The target is a scabin-related ADP-ribosyltransferase from Pseudomonas.

Target sequence: NTCPGEKKCEPGSEVQNPSADTKTDESAPSLPAPATKKQYLYRGDSRHPRKIFKEGFKSRGKSTDLLLHSRDNMDPPSNFVPTSTSRDIGIIFATRYGLEDGFLYTLKKIPGRDVNKELGILSDYKREKEIAIPDRIHRKDILGATPINEDGTSANYSLINPYRK

Starting minibinder: MDEDLKAIFEEVKEIVEKTLLAPSNTVTLNHPNLARAIEKKLRKLAEEMGIKIKIDVEYKRDEDGRVKSVKIDVKRVGGEDE

Computed backbone of the complex, before any changes:
Amino acid sequence: NTCPGEKKCEPGSEVQNPSADTKTDESAPSLPAPATKKQYLYRGDSRHPRKIFKEGFKSRGKSTDLLLHSRDNMDPPSNFVPTSTSRDIGIIFATRYGLEDGFLYTLKKIPGRDVNKELGILSDYKREKEIAIPDRIHRKDILGATPINEDGTSANYSLINPYRK
Amino acid sequence: MDEDLKAIFEEVKEIVEKTLLAPSNTVTLNHPNLARAIEKKLRKLAEEMGIKIKIDVEYKRDEDGRVKSVKIDVKRVGGEDE
């Protein structure tokens, strides 16, 4: 179906690739190696590392229903600790949407439930890119914390968790 | 920082600041965590400004538990007669 007379329809949404025949490929284009680059989980939290590095993060309740957790993890309190693969989402929660100072905790990529993958269309907050960690995050799995100002800017340093090993 | 992130923070800050400008105001949101953040900040700012407020929060959910809306009613309360 076409959108006659409407400038909002973008023409050429189909990928039309004129290129290419190309032949010359004795040198592959240099591609970034798909790295062994480290991947992390992030959790924003206003609680200070003096407490969190010692105690880790504990879930607030006992509900193991991932769907209910994803919609509101405080009603009923769930047996999951929310994290995200996105640093920016961590910053949003560290600052409570830009309303206060907080901390961005960087975590090892420990096993958890991928909320968007498991819930699919039922995941209401897909932009949070949530990995729900069952029960708790052990202090050994916390790499460090970065102070985040309420305007979203981070300190130029991070506190390293002495208990990470 | 992402341009979208800055816009989100500025929008949320504006909501909080404007909510306290009138004697009574209502904010409607559809994310529980954002609503909780706004409520917390409203209480803190009112305390810092010496303003007494009453906040009522109402959650509406569908049958599957999805939050449809969160309404935050904020009213300035009069001084005590004491």
């Amino acid at each position: 179906n076409t959108c006659p007379g409407e400038k909002k329809c973008e023409p050429g949404s189909e990928v039309q690739n004129p290129s290419a025949d190309t032949k010359t490929d004795e040198s592959a284009p240099s591609l970034p190696a798909p790295a062994t680059k480290k991947q992390y989980l992030y959790r924003g939290d206003s609680r200070h590392p003096r407490k969190i590095f010692k105690e880790g993060f504990k879930s607030r309740g006992k509900s193991t229903d991932l769907l209910l957790h994803s919609r509101d993890n405080m009603d009923p309190p769930s047996n999951f600790v929310p994290t995200s693969t996105s640093r920016d989402i961590g910053i949003i929660f560290a600052t409570r949407y830009g309303l206060e100072d907080g901390f961005l905790y960087t975590l090892k990529k420990i096993p958890g439930r991928d909320v968007n993958k498991e819930l699919g269309i039922l995941s209401d907050y897909k932009r949070e890119k949530e990995i729900a960690i069952p029960d708790r995050i052990h202090r050994k799995d916390i790499l460090g914390a970065t102070p985040i100002n309420e305007d979203g800017t981070s300190a130029n340093y991070s506190l390293i968790n002495p208990y990470r090993k | 920082m992402d341009e979208d992130l800055k816009a989100i923070f500025e929008e949320v800050k504006e909501i909080v600041e404007k909510t306290l400008l009138a004697p009574s105001n209502t904010v409607t949101l559809n994310h529980p965590n954002l609503a909780r953040a706004i409520e917390k900040k409203l209480r803190k700012l009112a305390e810092e400004m010496g303003i007494k407020i009453k906040i009522d929060v109402e959650y509406k959910r569908d049958e599957d538990g999805r939050v449809k809306s969160v309404k935050i009613d904020v009213k300035r309360v009069g001084g005590e007669d004491e």

Every structure and every effect on binding described here came from a computational prediction, not from a measurement.

The first mutant, L34F/K41Q, altered the binder's second helix, where L34 rested against target Y97, and K41 lay along target L99 and hydrogen-bonded to its backbone. It was predicted to destabilize the complex severely, and no reliable binding pose emerged. Phenylalanine may have been too bulky, or glutamine too short to replace lysine.

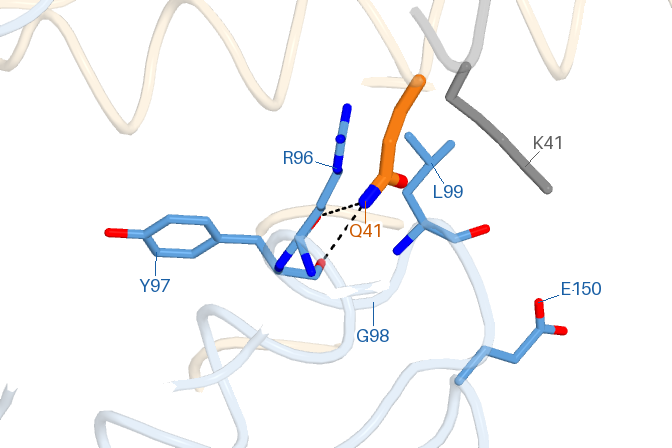
K41Q near target R96, Y97 and L99, with the old side chain in gray, the new one in orange and target residues in blue. Dashes in these pictures mark polar contacts in a single prediction; some don't hold up in repeat predictions, and the text doesn't count them.

Next came F9L/V16I/N33R/R66N. In the binder's first helix, F9 nestled among target I92, T95, Y97, G98, D151 and G152, and V16 touched L99. Binder N33 grazed target N73, F93 and Y97, while binder R66 contacted R71 and formed a salt bridge with D124. This mutant was expected to be a much weaker binder. The pose moved, L9 kept only I92, Y97 and G98, and N66 hydrogen-bonded to R71 but lost D124. R33 gained salt bridges to target E128 and E130, which apparently could not offset the losses.

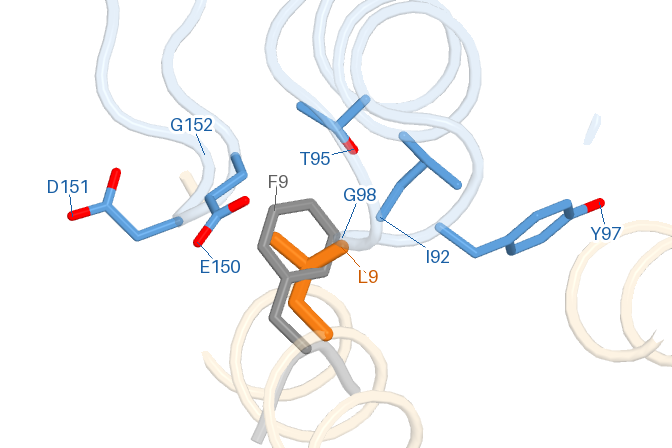
F9L beside target I92, T95, Y97, G98 and D151.

L5I/L34Q/K41E/R61E replaced binder L5, which sat against target D88, I91 and I92, along with L34, K41 and R61, a strand residue salt-bridged to target D72 and D75. The combination was computed to be highly unfavorable, leaving the binder without a credible placement. Glutamate facing two aspartates was a plausible cause, as was the loss of a hydrophobic partner for Y97.

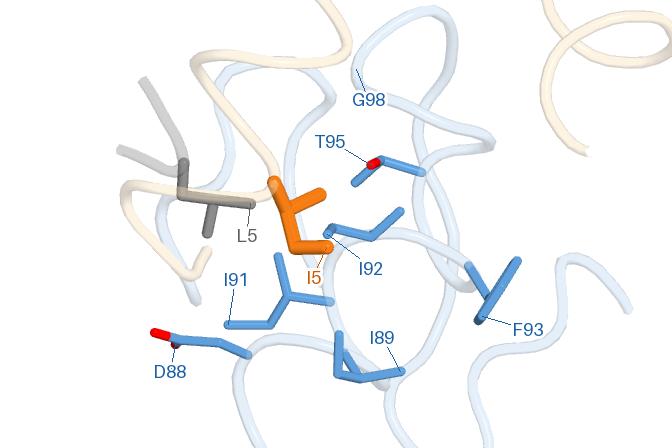
L5I, overlaid on the parent pose, near target D88, I91 and I92.

F9K/P32E/R36Q/R61D changed binder F9 and R61 together with P32, which touched target D72, and R36, which formed a salt bridge with D72 and contacted M74 and R96. A far weaker binder was predicted, with no dependable pose. The mutations exchanged the positive charges around D72 for an acidic surface and put lysine in a largely hydrophobic site, and either change could have been costly.

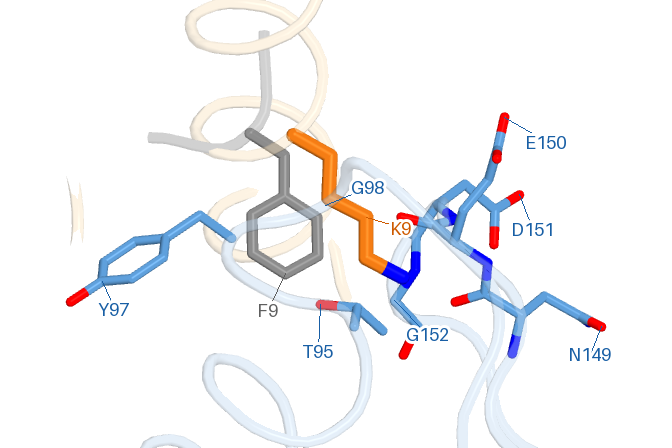
F9K, overlaid on the parent pose, near target T95, Y97, G98 and D151.

In F9R/N33L/A37N/R66Q, the binder's F9, N33 and R66 were replaced along with A37, which lay against target R96. The mutations were predicted to destabilize the complex greatly, and the binder's position became uncertain. Arginine probably suited the surface of I92 and Y97 poorly, and neutral glutamine could not preserve the salt bridge to D124.

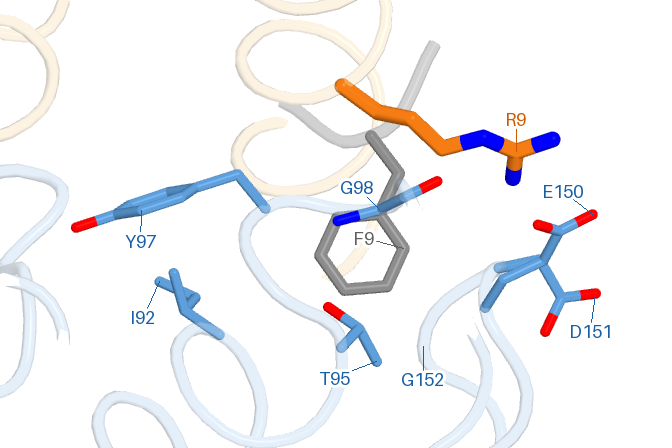
F9R among target I92, Y97, G98 and D151.

F9M/P32D paired a change at the binder's phenylalanine near target I92 and Y97 with one at its proline beside target D72. It was computed to be strongly unfavorable. M9 still reached I92, Y97, G98 and D151, but D32 brought a negative charge close to D72, and binder R61 lost its bridge to D75. Charge repulsion seemed a likely contributor.

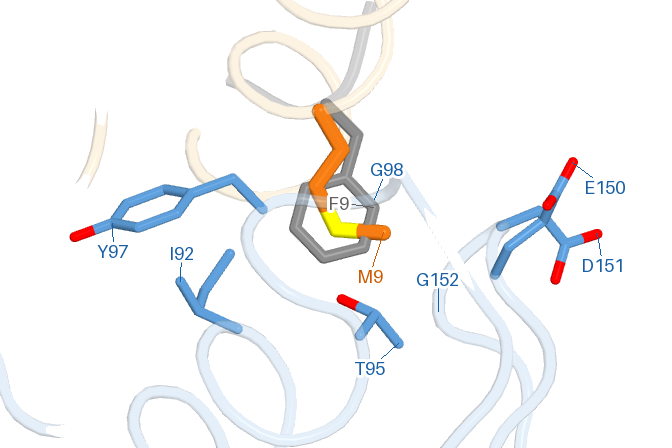
F9M with target I92, Y97, G98 and D151.

V12A/K13A/D64E/R66Y involved two regions of the binder. V12 contacted target Y97 and L99, and K13 brushed L99 and E150. In a loop, D64 made a backbone hydrogen bond with target R71, while R66 paired with D124. The mutant was expected to be a weaker binder. In a shifted pose, A12 no longer reached Y97, E64 made no lasting contact, and Y66 leaned on target L67, L68 and R71. That new packing may not have repaid the lost salt bridge and Y97 contact.

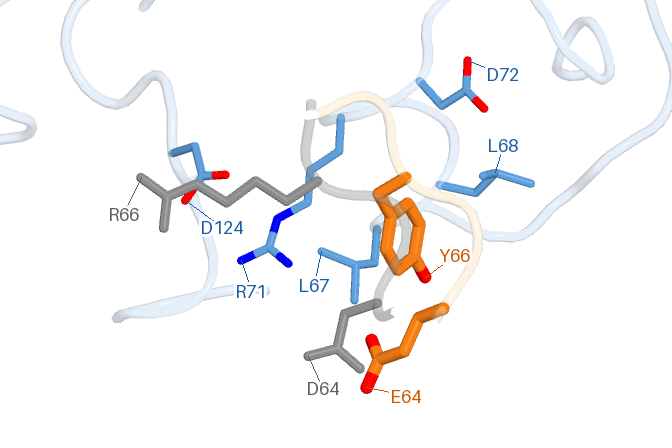
R66Y and D64E near target L67, L68, R71 and D124.

F9Y/G65S added a hydroxyl to the binder's ring beside target T95 and replaced a loop glycine that skimmed target R71. The pair was predicted to destabilize the complex. Y9 kept the ring's neighbors and hydrogen-bonded to T95, while S65 grazed L68. The binder also moved, and its K40 stopped resting on target R96, so the new hydrogen bond may have come at the expense of fit elsewhere.

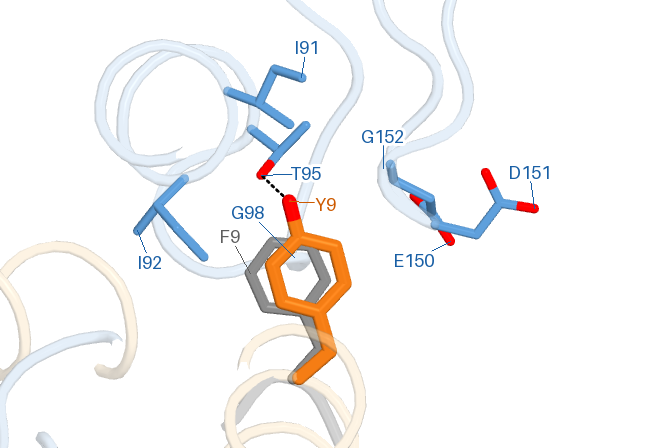
F9Y near target I92, T95 and D151, with the parent overlaid on the mutant pose.

L34F/D64W introduced aromatic rings at the binder residues touching target Y97 and R71. The result was computed to be very unfavorable, and no trustworthy pose was found. Both mutants carrying L34F had now fared this way, suggesting limited room beside Y97, although that mutation was never tested alone.

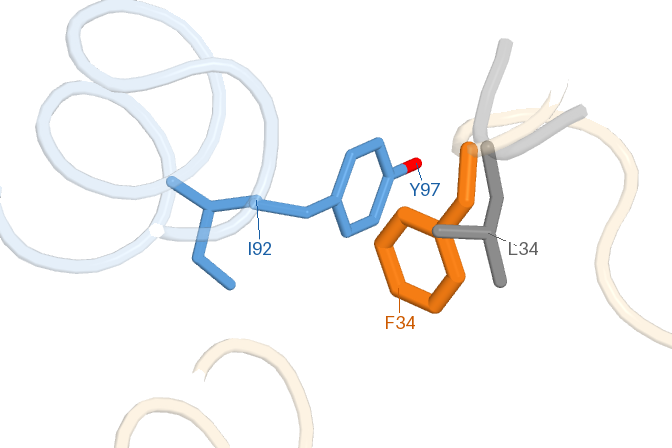
L34F, overlaid on the parent pose, beside target I92 and Y97.

F9I/P32V put branched side chains in place of binder F9, with its broad contact from target I92 to G152, and binder P32, next to target D72. It was expected to be a much weaker binder. The pose changed, and although V32 still touched D72, I9 retained only I92 and G98. Isoleucine may have lacked the reach for Y97, and proline may have helped shape the start of the second helix.

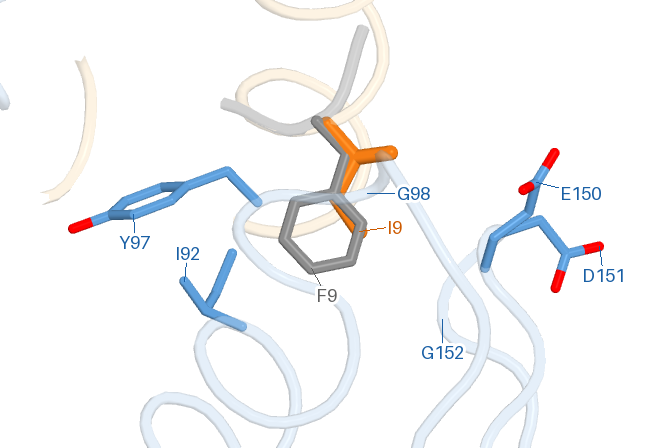
F9I near target I92, Y97 and G98, with the parent overlaid on the mutant pose.

F9M/V12T changed two first-helix residues of the binder that both touched target Y97, with V12 also meeting L99. These mutations were predicted to stabilize the complex, and the mutant became the parent sequence. M9 contacted I92, Y97, G98 and D151, while T12, similar in shape to valine, kept Y97 and L99. As the pose adjusted, binder M1 reached target I91, L5 reached I89, and D2 made a backbone hydrogen bond with D88. Flexible methionine may have let the helix settle better, though threonine could share the credit. The result also pointed to P32D as the likelier liability in F9M/P32D.

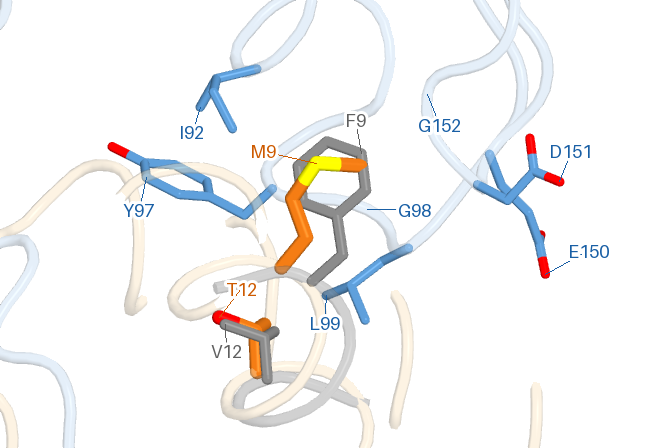
F9M and V12T against target I92, Y97, L99 and D151.

L5E/E11S/N33Q/R61H was built on this new parent. Binder L5 now touched target D88, I89, I92 and R127, E11 had no consistent partner, N33 rested on Y97, and R61 bridged D72 and D75. The mutant was computed to be unfavorable. In an altered pose, E5 and binder D4 formed salt bridges with R127, but Q33 only brushed Y97 and H61 hardly reached the aspartates. The new ion pairs apparently did not make up for those weakened contacts.

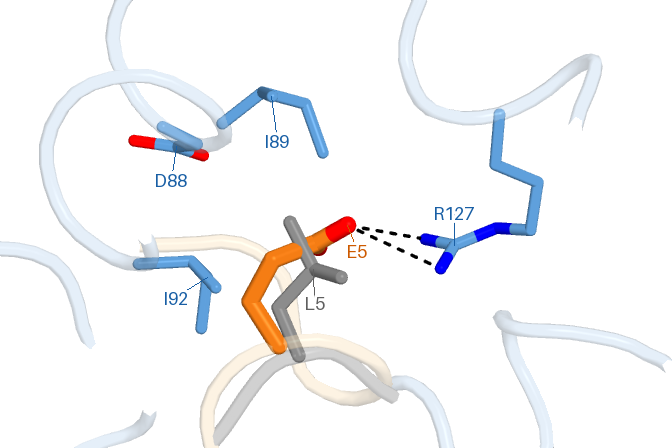
L5E near target I89, I92 and R127, with the parent overlaid on the mutant pose.

D4E/L5V/I8V/A37Y changed binder L5 and three others: D4, which grazed target R127; I8, which grazed Y97 and R127; and A37, which lay against R96 and Y97. A weaker binder was predicted. The pose shifted, V8 and Y37 both touched Y97, and E4 found no regular partner. V5 lost I89 and R127, binder M1 left D88 and I91, and binder M9 left I92, suggesting that the first helix was less well seated.

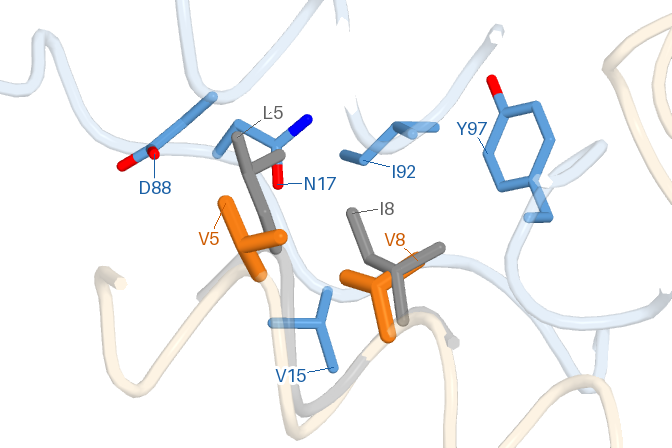
L5V and I8V near target D88, I92 and Y97, with the parent overlaid on the mutant pose.

E11L/R36W/A37M/R61N replaced the binder's unpaired E11, its A37 beside target R96, and its two arginines that bridged to target D72. It was predicted to destabilize the complex sharply and gave no convincing pose. Removing both positive charges from this acidic loop was a likely cause, perhaps compounded by the bulk of tryptophan.

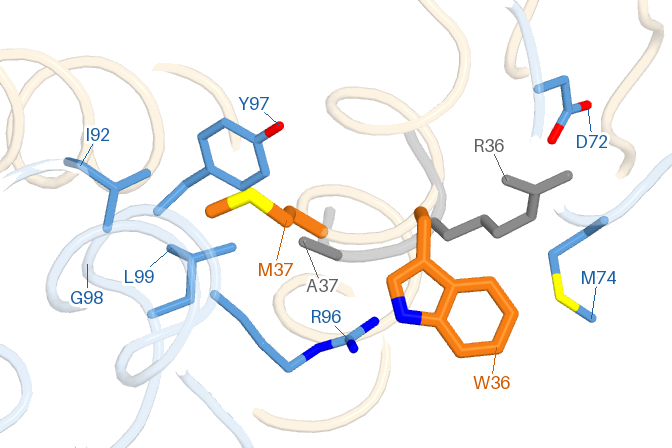
R36W and A37M, overlaid on the parent pose, near target D72, M74 and R96.

L5Q/E11K/K40E/R66D changed binder L5, beside target I89 and I92, and reversed the charges of E11, K40 and R66. K40 had paired with target E100 despite lying near R96, and R66 with D124 despite lying near R71. This set was computed to be highly unfavorable, and the binder could not be placed reliably. Two salt bridges had probably turned into repulsions, while a hydrophobic contact became polar.

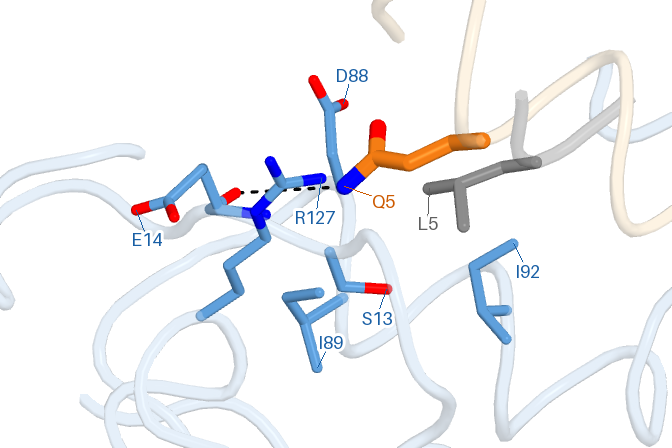
L5Q near target D88, I89, I92 and R127.

In N30D/L34I/K40R/K44R, binder N30 had been hydrogen-bonded to target G5 and Y125, L34 had touched Y97, K40 had paired with E100, and K44 had lacked a stable partner. The mutant was expected to be a stronger binder and became the parent sequence. R40 kept the E100 salt bridge and lay against both R96 and E100, R44 added another bridge to E100, and I34 stayed on Y97. D30 only skimmed Y125, and binder H31 lost its hydrogen bond to target E128. The longer reach of the arginines plausibly outweighed these losses, although no mutation was tested separately.

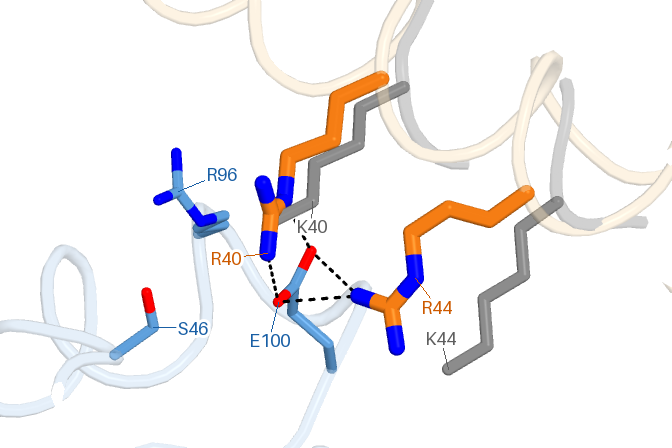
K40R and K44R near target S46, R96 and E100.

The best design overall therefore carried F9M/V12T/N30D/L34I/K40R/K44R. It had a confidently modelled interface and was predicted to be a much stronger binder than the starting design.

Final sequence: MDEDLKAIMEETKEIVEKTLLAPSNTVTLDHPNIARAIERKLRRLAEEMGIKIKIDVEYKRDEDGRVKSVKIDVKRVGGEDE

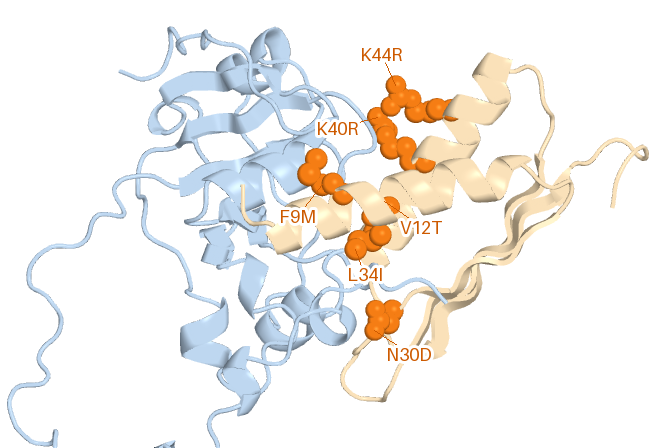
The final complex, with the target in pale blue, the binder in pale orange and the side chains that differ from the start as orange spheres.

The predictions favored a binder that covered the target's hydrophobic I89, I92, Y97 and L99 with moderately sized side chains. On the binder, that meant leucine at position 5, methionine at 9 together with threonine at 12, valine at 16, and leucine or isoleucine at 34. Small A37 beside target R96 and long K41 along target L99 completed this surface.

Around it, the predictions favored positive charges facing the target's acidic residues: binder R36 and R61 at the D72/D75 loop, R40 and R44 at E100, and R66 at D124, with K13 also reaching E150 in the final model. Every mutant that removed the positive charge at 36, 40, 61 or 66 was computed to be unfavorable, as was every one that replaced L5 or P32. Since mutations always came in groups, these patterns were inferences. The changes they argued against were acidic residues near target D72, E100 or D124, charged residues at binder position 9, an aromatic ring or polar side chain at 34, and new polar contacts gained at the cost of existing packing.